# Reading a minibinder's interface with a ketosteroid isomerase-like protein

The starting design is an 85-residue minibinder that lays its β-sheet across helices and loops of a ketosteroid isomerase-like protein from Pseudomonadota. Its first strand runs alongside the target's N-terminal tail.

Target sequence: MSKPGQPFAEIASAPASGDDAAATRRGAMDPTHEHLRRVADALIAATNAFAVEQVLGFFAHDAVIDDPSTGHRFDGHAGIRRYVEQYFVGYQTVTRFLSMQRTGPQRARVRVDFTGDFGHEIGNLDITVNAQGLIARLDADLE

Starting binder: GVKLRTRILSMEITPEELEKAKKVMERFYGKPKQIAPANYDFEGKDSSATLLYNDYLNMLMVILKRISEEKFEEIKNALKELGLL

Folding the sequences together gives this model.
């Protein structure tokens, strides 16, 4: 029998674009680079769908979001839920991938275009994954 | 032309059931690259898949990039047949 009442979501997003296509064509650097890009694209798709439970699925249980523009740090799944609910769901934020650059062995800087009830901003999401491939830290900032 | 999208399926599974999900994806994509103990990246000719398991939530995410609606439904049905969805 199927698992009745189990939460799951189907999320769809626009085709990916940006500078990563060129990097992939040049024989992408290493498997971690490709993984970080897949996680970034999927995270963006989940926040654009306002799929809070799926967003949490990307994060380690003790992960942190640090966003100086809010003046706060958001610890663990409870903090991350508040961050997404307040700044993505609350502002109806739509995020578009612009580019990704590796900044460390398990870290990449993702440049994004945010549009929402606040207007329009260009920002960066610095994503660090842990040994399990989950996001351990996300540093967000506006340009 | 065929419309290609990023699709995400999430499902509550046990760590033991992860092997079943991996076998479904191997049917469609062949052998994956294991990124971490419970994280697998599959690359096909025209699309890709990632299995990302969160053991805190007992949640598997199946992340499908550049996937057609037809292929997405095939994968979804295969997972349902095993009781994972």
């Amino acid at each position: 029998m199927s698992k009745p009442g189990q939460p799951f979501a189907e999320i769809a997003s626009a085709p990916a674009s940006g500078d990563d296509a060129a990097a992939t064509r040049r024989g992408a650097m290493d498997p971690t680079h490709e993984h970080l890009r897949r996680v970034a694209d999927a995270l963006i798709a989940a926040t654009n769908a306002f799929a809070v439970e799926q967003v949490l699925g990307f994060f380690a249980h003790d992960a942190v979001i640090d966003d100086p523009s809010t003046g706060h740090r958001f610890d663990g799944h409870a903090g991350i839920r508040r961050y997404v609910e307040q700044y993505f769901v609350g502002y109806q934020t739509v995020t578009r991938f612009l580019s990704m650059q590796r900044t460390g062995p398990q870290r990449a800087r993702v440049r994004v275009d945010f549009t929402g009830d606040f207007g329009h901003e260009i920002g960066n999401l610095d994503i660090t994954v842990n040994a399990q491939g989950l996001i351990a830290r996300l540093d967000a900032d506006l340009e | 032309g065929v419309k290609l999208r990023t699709r995400i399926l999430s499902m509550e599974i046990t760590p033991e059931e992860l092997e079943k999900a991996k076998k479904v994806m191997e049917r469609f994509y062949g052998k994956p690259k294991q990124i971490a103990p419970a994280n697998y990246d599959f690359e096909g000719k025209d699309s890709s898949a990632t299995l990302l398991y969160n053991d805190y939530l007992n949640m598997l995410m199946v992340i499908l990039k550049r996937i057609s609606e037809e292929k997405f439904e095939e994968i979804k049905n295969a997972l349902k047949e095993l009781g994972l969805l």

Binder I8, L52, M61 and I63 cover a largely nonpolar patch around target A42, F58 and L134, while binder D41, E43 and T50 surround target R38. All structures and outcomes here come from computation, with no assay behind them. Each mutant is compared with the incumbent, the best design so far, and every mutation is in the binder.

## Polar contacts and the sheet face

Q: What do E17N, in the first helix, and D41E, in the third strand, do together?

A: The mutant comes out far behind in the prediction. Binder E17 and D41 form salt bridges with target K3 and R38, respectively. Neither replacement holds a steady contact, and the binder sits differently. Asparagine lacks the charge, and glutamate may be too long, but either mutation could be responsible.

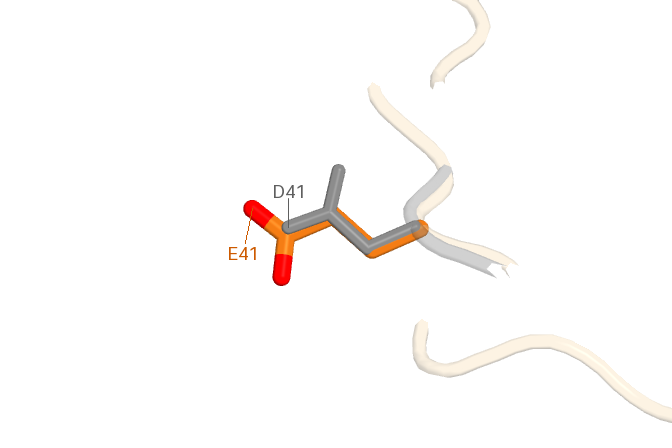
D41E, with the old binder laid onto the new pose, the old side chain gray and the new orange; target residues, blue elsewhere, are too distant to draw. Only one of the repeated predictions is pictured each time, with dashes for its possible hydrogen bonds; the text follows the consensus of the predictions, so the two can differ.

Q: How about E12L and F42L, in the first and third strands?

A: The prediction puts this pair far behind. Binder E12 and F42 hydrogen-bond through their backbones to target K3 and R38, which the leucines only graze. Binder I35 and I63 also lose packing, suggesting that these side chains influence how the sheet sits.

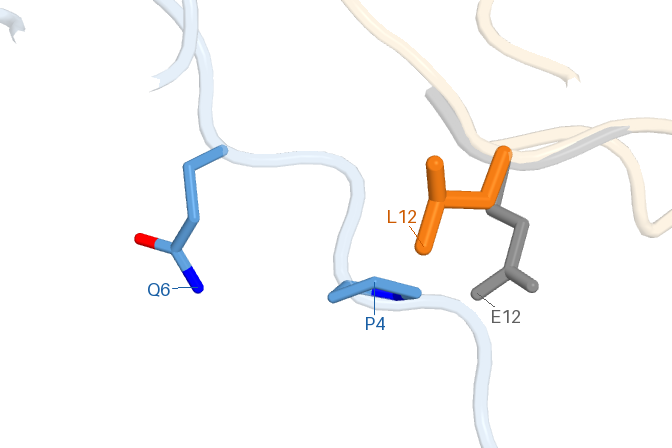
E12L beside target P4 and Q6.

Q: What follows from I35E and M61K, in the second and fifth strands?

A: This mutant falls far behind, with no reliable predicted placement. In the incumbent, I35 rests against target P31 and H35, and M61 against target Q54, G57 and F58. Burying a charge at either site is probably costly.

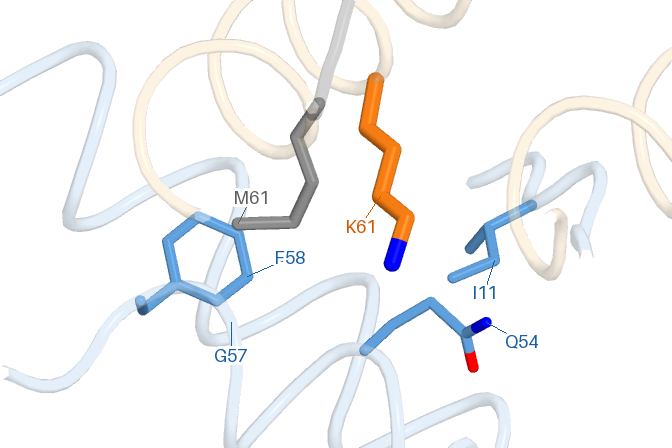
M61K overlaid on the incumbent's pose, with target I11, Q54, G57 and F58.

## The binder's C-terminus

Q: What happens with L82A, in the second helix, and L85G, at the chain's end?

A: The mutant comes out ahead in the prediction and becomes the incumbent, carrying both mutations forward. Position 82 has no steady target contact before or after. Binder L85 leans on target F8, whereas glycine only brushes Q6 and F8. Elsewhere, binder K76 gains packing against target F8, and binder R5 and T6 gain hydrogen bonds to target S13. Less bulk may let the tail settle, though neither mutation alone can be credited.

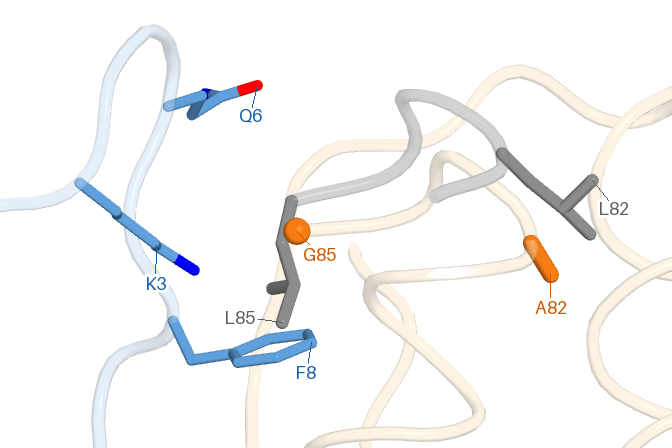
L85G and L82A, with target K3, Q6 and F8.

## The central sheet and its flanks

Q: How do F42G and L52K, in the third and fourth strands, fare?

A: They come out far behind, and the prediction finds no dependable pose. Lysine puts a charge where binder L52 meets target F58 and L134, a likely mismatch. Glycine may also loosen the backbone that hydrogen-bonds to target R38.

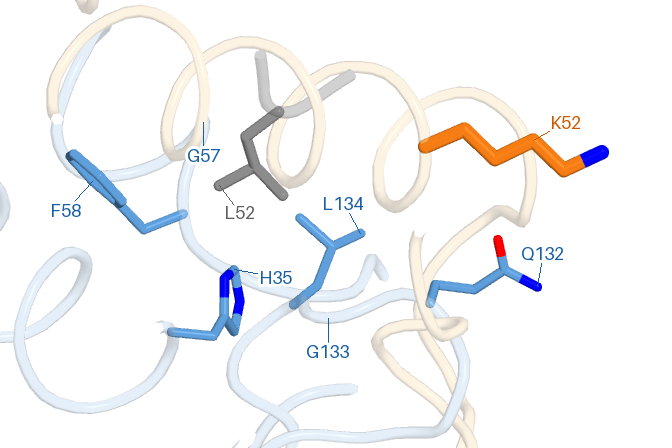
L52K on the incumbent's pose, with target H35, G57, F58, Q132, G133 and L134.

Q: What about T50R and M59N, in the fourth and fifth strands?

A: The pair lands far behind in the prediction, its placement uncertain. Binder T50 hydrogen-bonds to target R38, so arginine here could bring two positive charges together. Binder M59 only skims target E53, Q54 and G57, but its replacement may matter too.

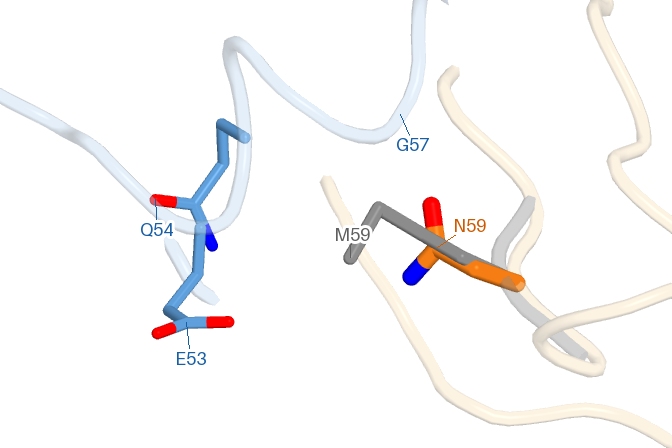
M59N on the incumbent's pose, with target E53, Q54 and G57.

Q: Where do S10T and L52G, in the first and fourth strands, leave the design?

A: Far behind in the prediction, without a settled pose. Binder S10 hydrogen-bonds to target Q54 and the A9 backbone, where threonine adds a methyl group. Glycine removes the side chain covering target F58 and L134, plausibly leaving a cavity.

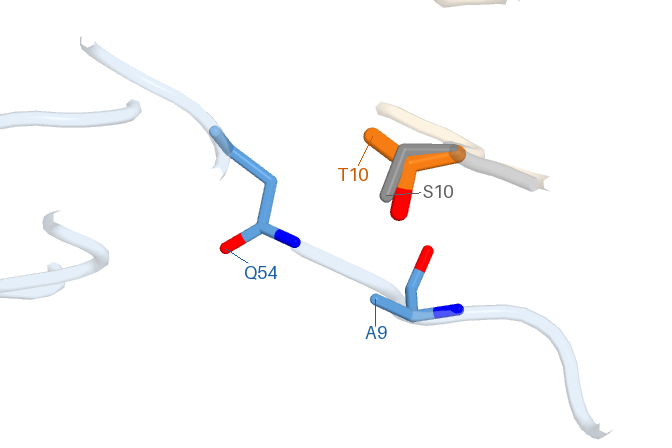
S10T on the incumbent's pose, with target A9 and Q54.

Q: What is the effect of E43Q, in the third strand, with the terminal G85L?

A: The mutant trails far behind and cannot be modelled in a reliable pose. Glutamine removes a charge that pairs with target R38 but also lies near the like-charged target E34. G85L restores the starting leucine near target F8. These contacts do not explain so large a drop.

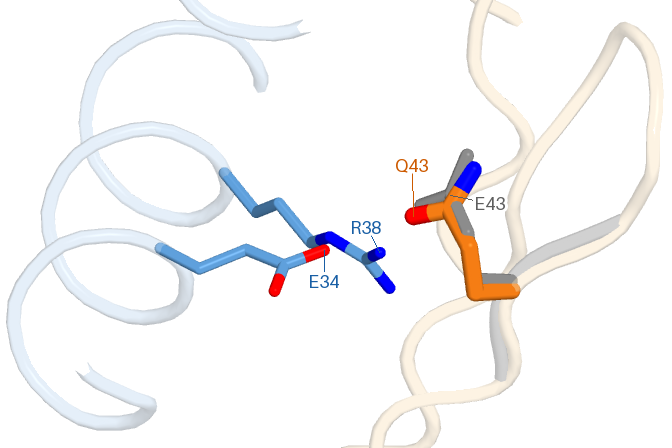
E43Q on the incumbent's pose, with target E34 and R38.

Q: And L52A, in the fourth strand, with F72Y, in the second helix?

A: The prediction leaves them far behind, with no clear docking arrangement. Alanine is probably too short to replace leucine against target F58 and L134. Tyrosine also adds a hydroxyl where binder F72 meets target E10, so the effects cannot be separated.

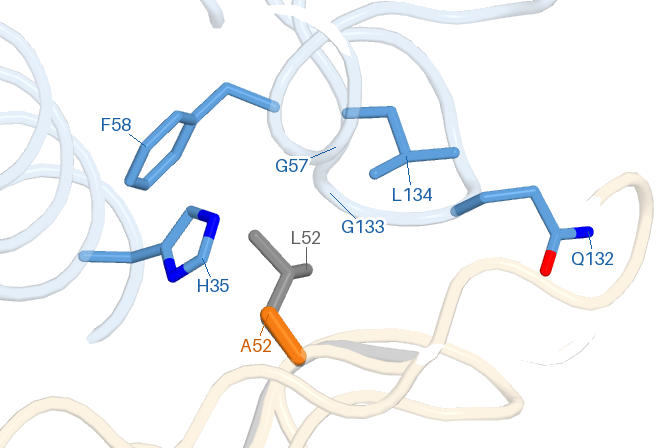
L52A on the incumbent's pose, with target H35, G57, F58, Q132, G133 and L134.

## The first strand and the target's tail

Q: How does S10D, in the first strand, combine with D41E, in the third?

A: The combination comes out far behind, its predicted pose unreliable. Aspartate replaces a hydrogen-bond donor with a charge beside target Q54. Glutamate keeps the charge of binder D41 but may misplace it relative to target R38.

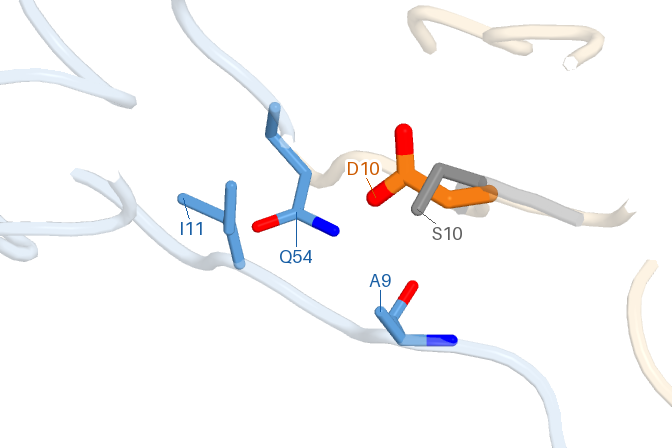
S10D on the incumbent's pose, with target A9, I11 and Q54.

Q: What if S10D accompanies G85L instead?

A: This too finishes far behind in the prediction, with no trustworthy placement. Both sites border the target's tail, near A9 and F8. The repeat casts suspicion on aspartate, but G85L also appears in another losing mutant.

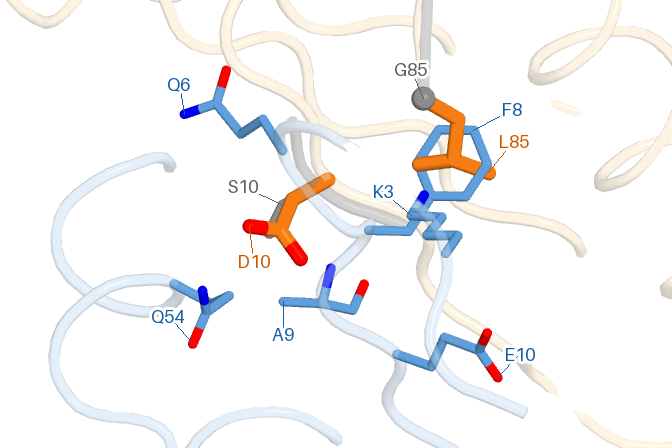
S10D and G85L on the incumbent's pose, with target K3, Q6, F8, A9, E10 and Q54.

Q: What comes of I8R, in the first strand, and L79V, in the second helix?

A: The mutant drops far behind, and its modelled position is uncertain. Binder I8 pairs backbones with target I11 and nestles against I11 and A42, nonpolar surroundings unlikely to suit arginine. Shortening binder L79 may also weaken its packing against target F8.

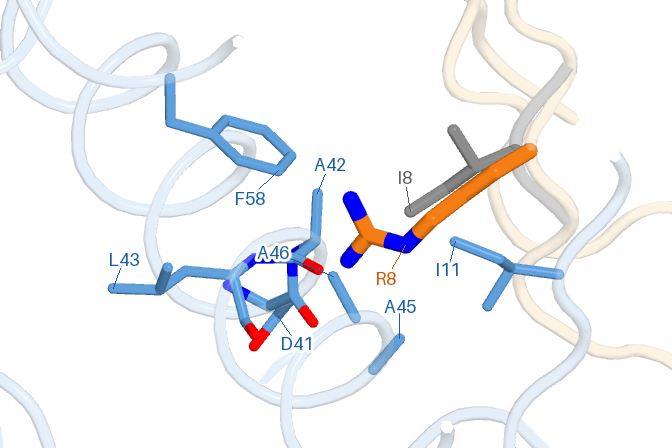
I8R on the incumbent's pose, with target I11, D41, A42, L43, A45, A46 and F58.

## Across the target's helices and loops

Q: How do E12T and E43M, in the first and third strands, compare?

A: They come out about level in the prediction, so the incumbent stays. Binder position 12 gives up only a glancing contact with target Q6. Methionine loses the salt bridge to target R38 but also the like-charge encounter with E34, effects that may cancel. Binder F42 loses its bond to target R38, and binder L52 trades target F58 for G133.

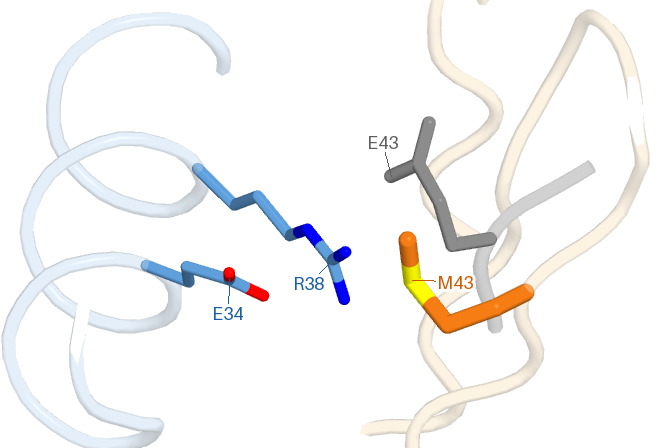
E43M beside target E34 and R38.

Q: What do P37W, in a loop, and L52W, in the fourth strand, produce?

A: The mutant comes out behind in the prediction. Binder position 37 only grazes the target either way. W52 keeps target F58 and L134, reaches V39, G133 and I135, and hydrogen-bonds to the G57 backbone. However, the pose shifts, and binder R5 and T6 lose their bonds to target S13. Added bulk may buy local contact at the expense of overall fit.

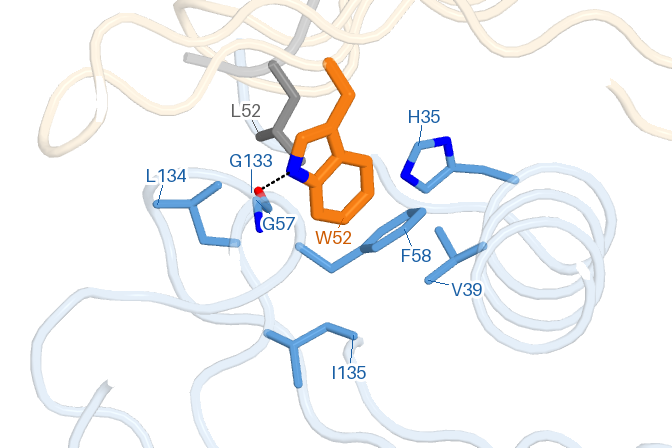
L52W among target H35, V39, G57, F58, G133, L134 and I135.

Q: What about I35T, in the second strand, with Y56T, in a loop?

A: The prediction places them far behind, with no firm pose. Binder I35 covers target P31 and H35, while binder Y56 lies against target H61 and H77. The smaller threonines probably offer too little surface at one or both sites.

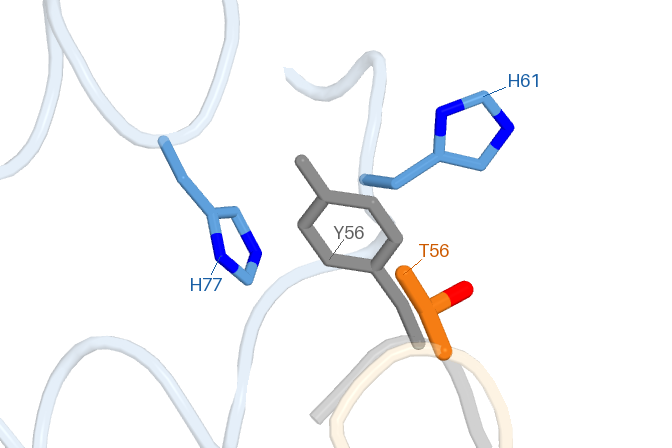
Y56T on the incumbent's pose, with target H61 and H77.

Q: How do M11F and K65Q, in the first and fifth strands, fare?

A: The pair comes out ahead in the prediction, and both mutations are kept. Binder K65 forms a salt bridge with target D41 but sits near the positive R37. Glutamine gives up both interactions, stays against target R38 and hydrogen-bonds to its backbone, which may suit this mixed-charge surface. Binder M11 rests on target F8, whereas F11 merely brushes G5. The first strand also rearranges: binder T6 and I8 lose hydrogen bonds to target S13 and I11 while gaining contact with A45 and Q54. Either mutation could drive the gain.

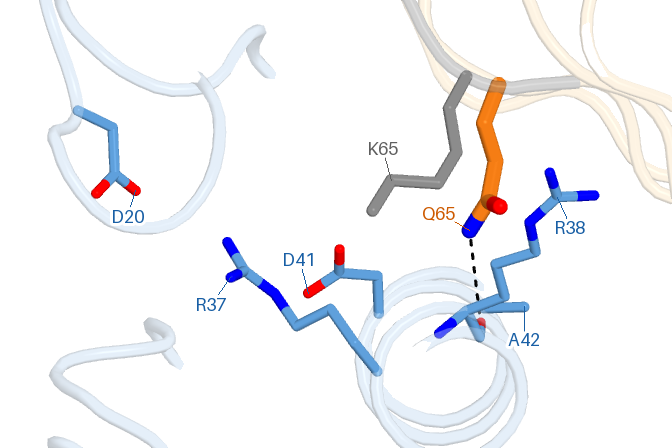
K65Q with target D20, R37, R38, D41 and A42.

## What this target wants from a binder

The best design carries M11F, K65Q, L82A and L85G. It comes out far ahead of the start in the prediction, with a confidently modelled interface.

Final binder: GVKLRTRILSFEITPEELEKAKKVMERFYGKPKQIAPANYDFEGKDSSATLLYNDYLNMLMVILQRISEEKFEEIKNALKEAGLG

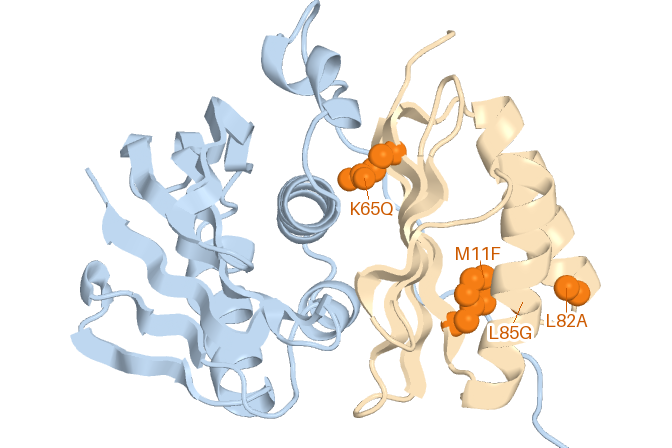
The final complex, with the target pale blue, the binder pale orange and side chains that differ from the start as orange spheres.

The predictions favor a nonpolar sheet face, with binder I8, L52, M61 and I63 over target A42, F58 and L134. Leucine appears to suit position 52, since mutants with smaller, charged or larger residues there all fall behind. At the flanks, they favor substantial side chains, such as binder I35 against target P31 and H35, and binder Y56 against target H61 and H77.

Around target R38, the favored arrangement keeps binder D41's short carboxylate and T50's hydroxyl, with neutral glutamine at 65; the salt bridge from binder E43 looks negotiable. Along the target's tail, it keeps binder S10 and has small residues at binder positions 82 and 85.

The predictions argue against charges on the nonpolar face, extra positive charge near target R38, and bulk that displaces the sheet. Because every mutant carries two mutations, each single-position preference remains an inference.